# Side-chain requirements for a minibinder against a DPANN plasmid stabilization protein

A surface that mixes exposed hydrophobic groups with charged ones poses a chemical problem: a binder must cover the former while leaving the latter solvated or suitably paired. This site on a plasmid stabilization protein from the DPANN group is such a surface, with leucines and aromatic rings set among lysine, arginine and acidic residues. The binder is a 77-residue miniprotein.

Target sequence: MFFGKEVRILLKDKAKESYLELKKRKDGEAKSILNSIERIKTILKDNPQYGDPIPKRLIPKEFIKQGIQNLYRVELSNYWRMIYTIEGNKIEIFLFVLNIVDHKEYNKLFGYN

Starting binder sequence: QILTVDNASVLIRGGRVVIVLGDDIHAILEPDGKISVFDWDNVESYVDLTIEELKKLSEENPVLKIFYEVLKREGVI

Co-folded model of the target and the binder:
Amino acid sequence: MFFGKEVRILLKDKAKESYLELKKRKDGEAKSILNSIERIKTILKDNPQYGDPIPKRLIPKEFIKQGIQNLYRVELSNYWRMIYTIEGNKIEIFLFVLNIVDHKEYNKLFGYN
Amino acid sequence: QILTVDNASVLIRGGRVVIVLGDDIHAILEPDGKISVFDWDNVESYVDLTIEELKKLSEENPVLKIFYEVLKREGVI
Repeated sequence: MFFGKEVRILLKDKAKESYLELKKRKDGEAKSILNSIERIKTILKDNPQYGDPIPKRLIPKEFIKQGIQNLYRVELSNYWRMIYTIEGNKIEIFLFVLNIVDHKEYNKLFGYN
Repeated sequence: QILTVDNASVLIRGGRVVIVLGDDIHAILEPDGKISVFDWDNVESYVDLTIEELKKLSEENPVLKIFYEVLKREGVI
């Protein structure tokens, strides 16, 4: 709960695909990443602004075209990142996980080489 | 935890309907009429459901029944 509002955490299409692929893997890397996702979910339920805010000028155009007005990044294990956005109404905060990506895909998403 | 229509969290924006039950189960109706359902704990998911498919599945699935009834309450269907 954050300032009296319950936080609801959801997966968008790309993040859902990544999460399901991780759940199918049996290796220690996938298990470590999944455990870190659970830890981060718990933290975000209490503080949805826990991640690093991405300055609006650095938000990739594809997110802007989707009407996304804020973007956060948080580290997972093994150099993976969770990318999320926050929307709220009067009584609740909805946190949309947009991407769950490794370091290579993260750099590609933000145009880093 | 008790999952009910009254305890569902709903966000309607830009032709999209987002429904959350408890901490673990959510559904999203997209503007094109397609529905996805996801459960964090059970890895079960449904993608590209039509409203008619949701209605049929809801006859035997209490969670999907709640999603269907929320859509009716909100006037979406």

All structures and binding effects described here are computed predictions rather than experimental measurements. Each round modifies the current lead and is compared with it.

## The binder's strands and connecting loops

In round 1, under G14K, the interface is predicted to become neither stronger nor weaker. Neither glycine nor lysine makes a persistent target contact from this binder loop, and the starting design remains the current lead.

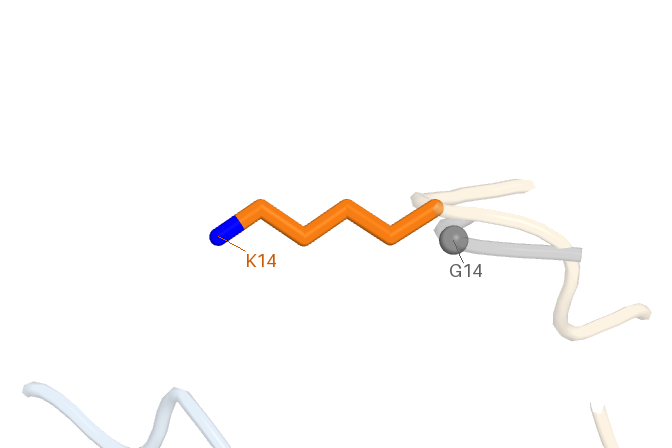
G14K, with the old side chain gray and the new one orange; target residues, blue in close-ups, are too distant to be drawn here. Dashes in these pictures mark polar contacts in a single prediction; the text counts only contacts that most of the models share.

The R16Y+H26L+E30G variant of round 2 is dropped, with far worse predicted binding. In the current lead, binder His26 rests against target Leu10 and Leu11 and hydrogen-bonds to the latter's backbone, which a leucine side chain cannot do. That loss may outweigh removing binder Arg16 and Glu30 from beside the like charges of target Lys12 and Asp13, but the variant cannot be placed reliably and the effects are inseparable.

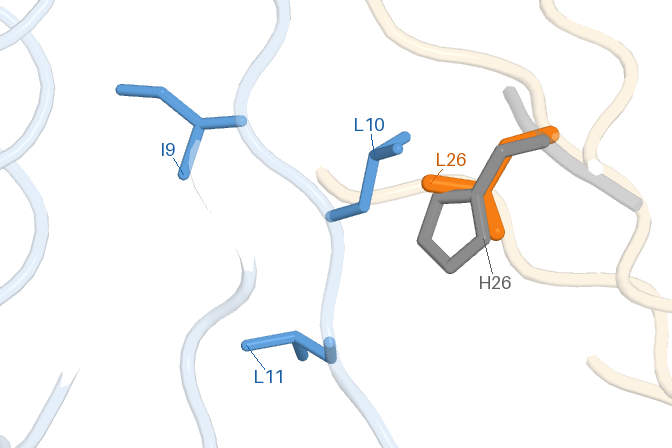
H26L with target Ile9, Leu10 and Leu11.

For V43L, in round 3, predicted binding is steady. Binder Val43 lies against target Lys23, and the longer leucine also reaches target Leu20. With other hydrogen bonds both gained and lost, the added reach brings no net benefit, and valine stays.

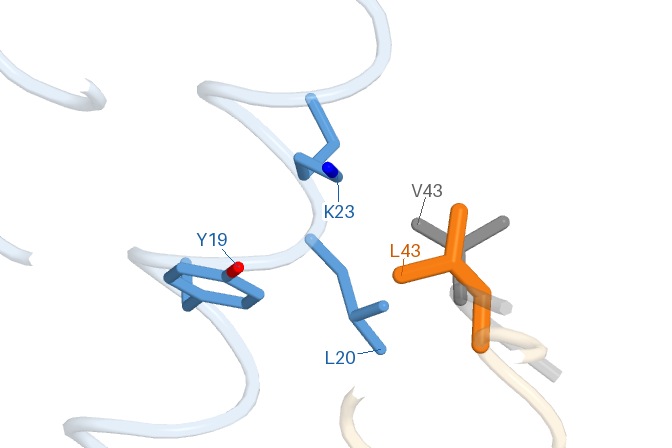
V43L with target Tyr19, Leu20 and Lys23.

## The target's strand face and its borders

Given D23W, in round 4, the model expects greatly diminished binding. Binder Asp23 forms salt bridges with target Arg8 and Lys45. Bulky, neutral tryptophan can form neither, which probably explains why no dependable binding arrangement emerges. Aspartate is retained.

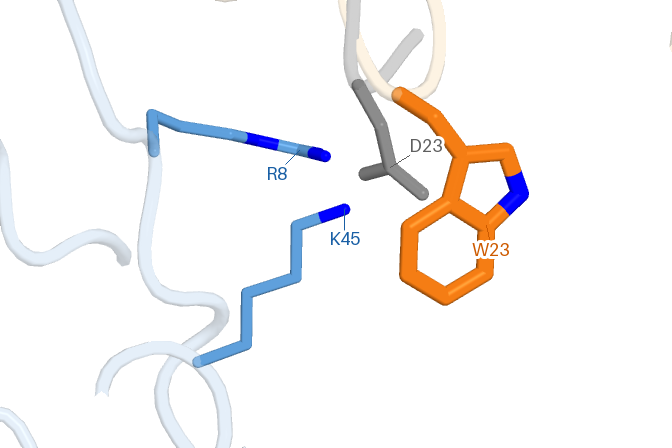
D23W with target Arg8 and Lys45.

Under V20L+D23L+F38D, in round 5, the modelled interface becomes far weaker, and the set is discarded. Besides removing the Asp23 charge, it enlarges binder Val20, which fits against target Arg8, Leu10 and Phe94, and takes the binder's Phe38 ring away from target Leu11, Lys16, Tyr19 and Leu20. The new contacts are uncertain, although round 4 suggests that losing aspartate could be enough.

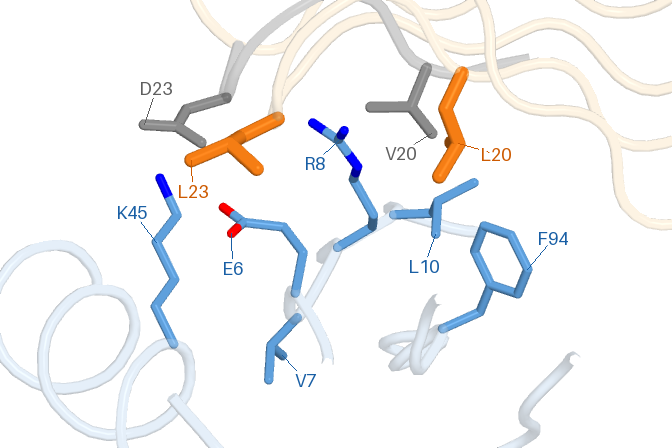
V20L and D23L with target Glu6, Val7, Arg8, Leu10, Lys45 and Phe94.

The V18S variant of round 6 is predicted to bind better and becomes the current lead. On the binder's second strand, Val18 touches target Leu10, Phe94 and Phe96, whereas serine keeps only the two rings and gains no hydrogen bond to the target. An acidic pairing of binder Glu30 with target Asp13 also disappears, but the contacts do not clearly explain the gain.

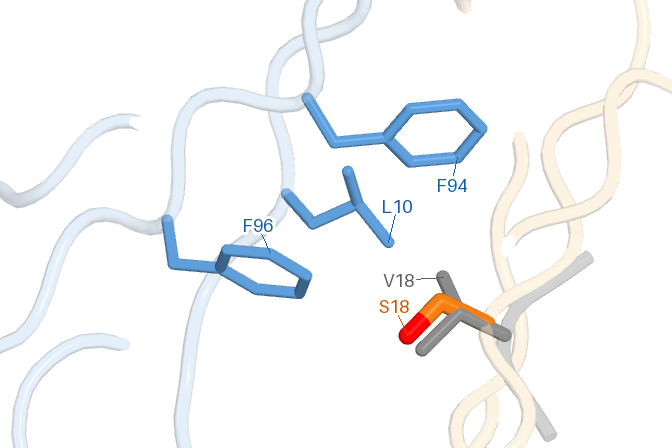
V18S with target Leu10, Phe94 and Phe96.

For L11K+R13K+H26F, in round 7, computed binding is far lower, and none is kept. Binder Leu11 covers target Phe94 and Phe96, where a lysine charge would probably be costly to bury. Binder Arg13 engages target Gln69 and Glu87, which lysine may bridge less well, and phenylalanine lacks the hydrogen-bonding nitrogens of binder His26. With no trustworthy geometry for the variant, any of these could contribute.

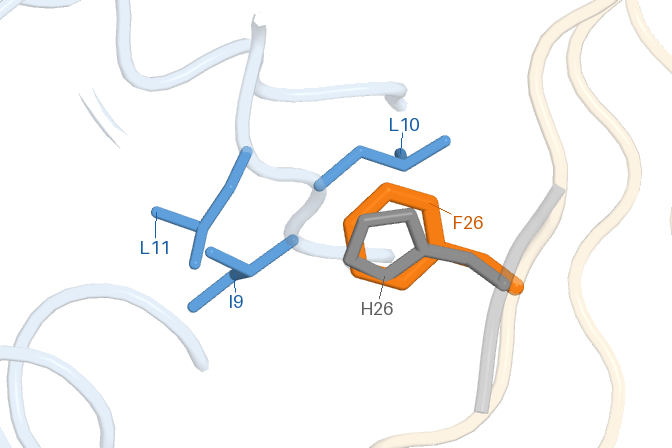
H26F, laid onto the earlier design's pose, with target Ile9, Leu10 and Leu11.

Given G14K+N42T+V63I, in round 8, the model expects greatly improved binding, and all three enter the current lead. None of the replaced residues has a lasting target contact. Binder Lys14 now grazes target Gly67 and Gln69, while binder Thr42 (loop) and Ile63 (helix) remain off the interface. Elsewhere, hydrogen bonds appear from the binder's Val37 backbone to target Lys16 and from binder Trp40 to the target's Ile9 backbone. The effect may be indirect and cannot be assigned to one substitution; G14K alone is neutral in round 1.

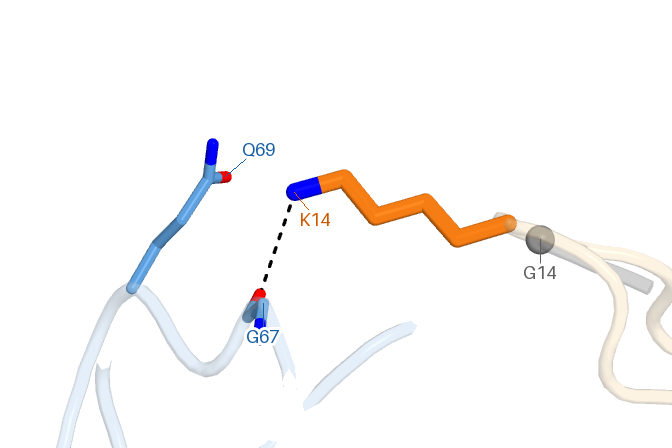
G14K with target Gly67 and Gln69.

## The target helix bearing Lys16 and Lys23

Under V43K, in round 9, the predicted interface becomes far weaker. Binder Val43 offers a nonpolar surface to target Lys23, whereas lysine would bring two positive charges together. Repulsion is plausible, especially as leucine is tolerated here, although the variant's placement is unresolved. Valine remains.

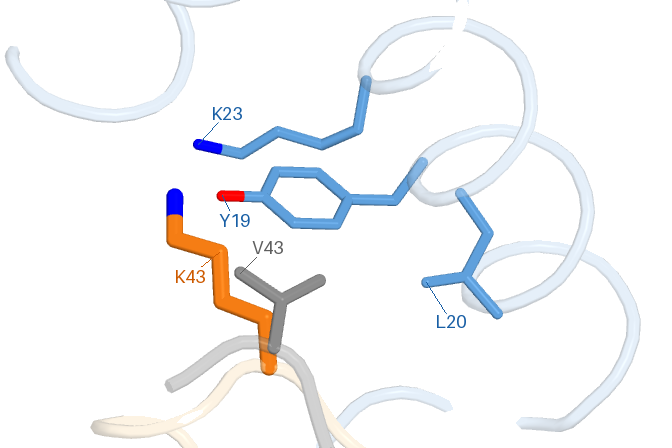
V43K, superposed on the earlier design's pose, with target Tyr19, Leu20 and Lys23.

The V47D variant of round 10 is kept as the current lead, with better predicted binding. Binder Val47 only brushes target Lys16 from its loop, whereas aspartate forms a salt bridge with it. The new carboxylate lies near target Asp13, but binder Asp48 no longer does, so the charge balance appears favorable.

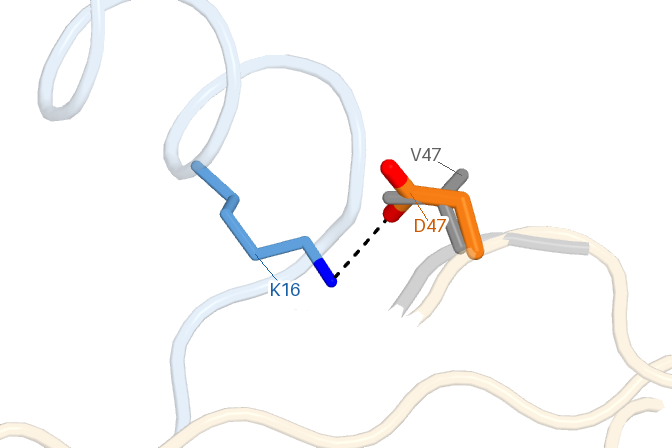
V47D with target Lys16.

## The aromatic contacts and their neighbors

For S9M+L11M+I28S, in round 11, modelled binding is far lower, and the set is rejected. Binder Met9 keeps contact with target Glu92 and Phe94 but loses serine's hydrogen bonds to target Arg8 and Glu92. Binder Met11 no longer reaches target Phe96, and binder Ser28 trades isoleucine's packing against target Leu10 and Phe96 for a glancing contact with target Lys12. Both polar pairing and hydrophobic cover probably matter.

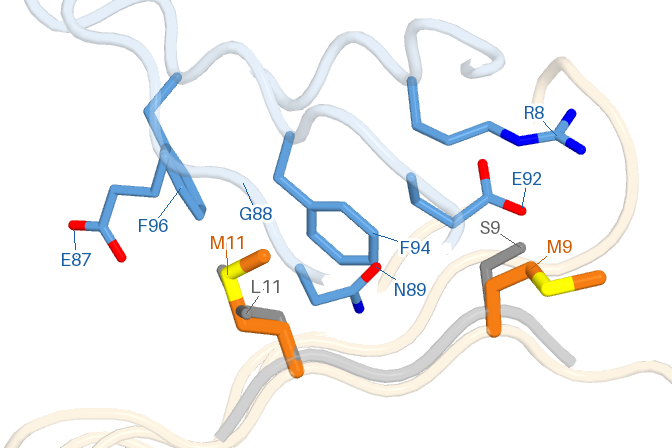
L11M and S9M with target Arg8, Glu87, Gly88, Asn89, Glu92, Phe94 and Phe96.

Given E30S+F38E+D47G, in round 12, the expected binding is sharply diminished, so the current lead stands. The salt bridges from binder Glu30 to target Lys12 and from binder Asp47 to target Lys16 can no longer form, and a carboxylate replaces the ring lying against target Leu11, Lys16 and Tyr19. No well-defined complex results, and the individual costs are unknown.

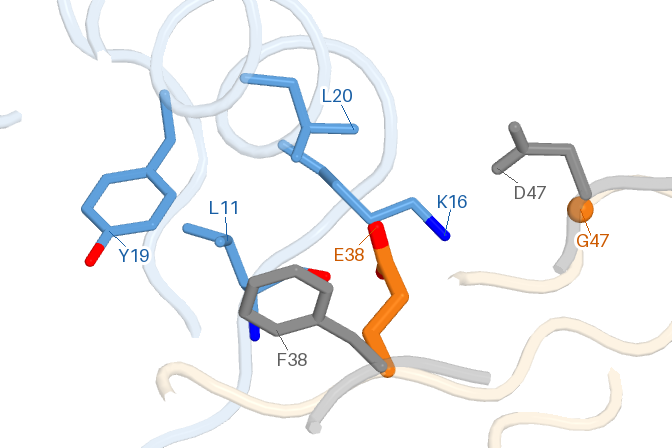
F38E and D47G, overlaid on the earlier design's pose, with target Leu11, Lys16, Tyr19 and Leu20.

Under W40E, in round 13, the computed interface becomes far weaker. Binder Trp40 nestles against target Leu11, Tyr19 and Lys41 and hydrogen-bonds to the target's Ile9 backbone. Glutamate instead pairs with Lys41 but approaches target Glu38; the binder shifts, and its Asp23 loses the bridge to target Arg8. A new ion pair apparently cannot replace the ring, and tryptophan stays.

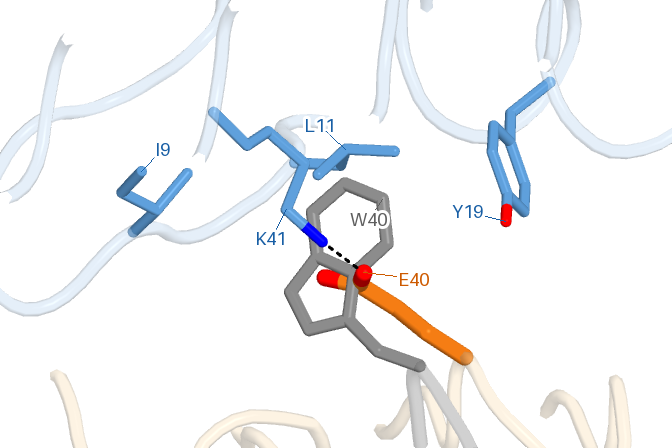
W40E with target Ile9, Leu11, Tyr19 and Lys41.

The W40F variant of round 14 shows no predicted gain or loss and is not adopted. Phenylalanine gives up the hydrogen bond to target Ile9 but preserves packing against target Leu11, Tyr19 and Lys41. This suggests that the ring matters more than the bond, although contacts gained elsewhere may compensate.

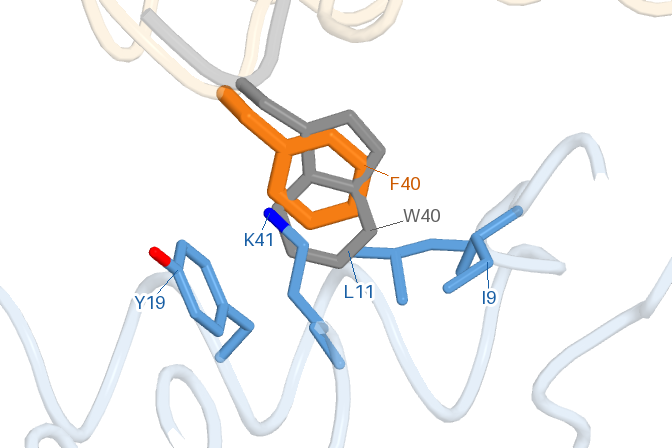
W40F with target Ile9, Leu11, Tyr19 and Lys41.

For K14G+S18V+T42N, in round 15, predicted binding is lower, and these reversions are discarded. Glycine removes the hydrogen bond that binder Lys14 now makes to the target's Gly67 backbone, and neighboring Arg13 loses its bond to target Gln69. Binder Val18 regains target Leu10, while binder position 42 stays out of contact. The loop's losses may contribute, as may undoing round 6.

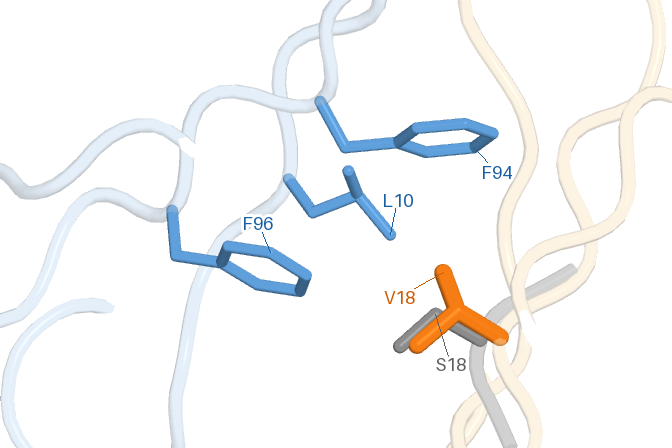
S18V with target Leu10, Phe94 and Phe96.

Given D23E+W40L+S45G, in round 16, the model expects severely diminished binding, and the current lead is unchanged. Glutamate keeps the charge of binder Asp23 but may misalign it with target Arg8 and Lys45. Leucine removes the ring at binder position 40, and glycine removes the hydrogen bond from binder Ser45 to target Lys16. The variant lacks a reliable bound structure, leaving the cause open.

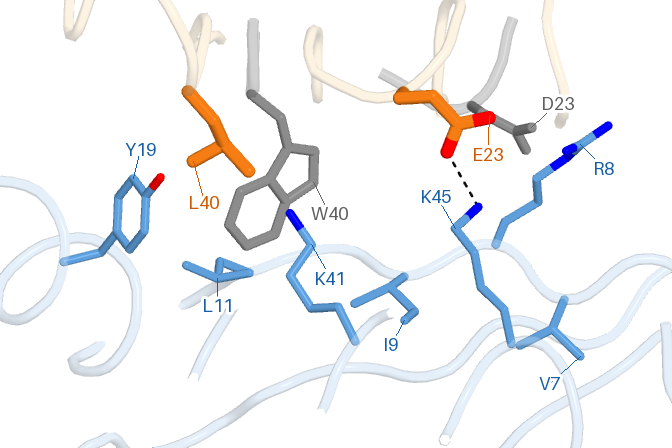
W40L and D23E with target Val7, Arg8, Ile9, Leu11, Tyr19, Lys41 and Lys45.

## The interface as a whole

The best design is that of round 10, carrying G14K+V18S+N42T+V47D+V63I, and it is predicted to bind far better than the starting design.

Final binder sequence: QILTVDNASVLIRKGRVSIVLGDDIHAILEPDGKISVFDWDTVESYDDLTIEELKKLSEENPILKIFYEVLKREGVI

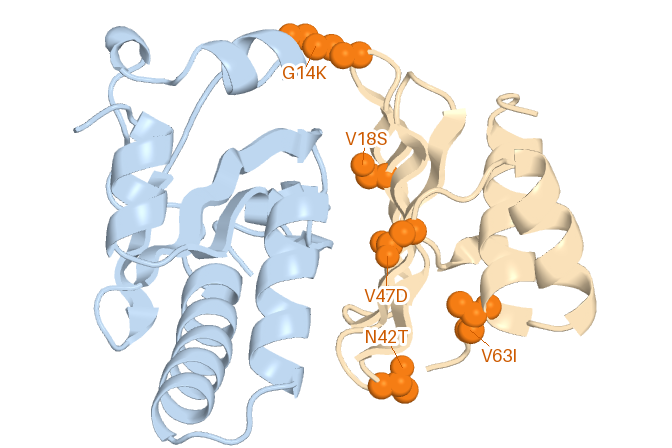
The final complex, with the target pale blue, the binder pale orange and side chains that differ from the start as orange spheres.

The predictions favor a nonpolar center. Binder Leu11, Val20 and Ile28 cover the target's Leu10, Phe94 and Phe96, with serine preferred over valine at binder position 18. Binder Phe38 and an aromatic residue at position 40, either tryptophan or phenylalanine, cover target Leu11 and Tyr19. Valine or leucine at binder position 43 suits target Lys23.

Around this center, they favor complementary polar groups, most clearly binder Asp23 against target Arg8 and Lys45, and binder Asp47 against target Lys16. Binder Ser9, Arg13, Lys14, His26, Glu30 and Ser45 add further pairings, although their value, like that of binder positions 11, 20, 28 and 38, is inferred from combined substitutions. The changes to avoid are replacing a paired acid with a hydrophobic residue, exchanging an interface ring for a carboxylate, and placing lysine beside target Lys23.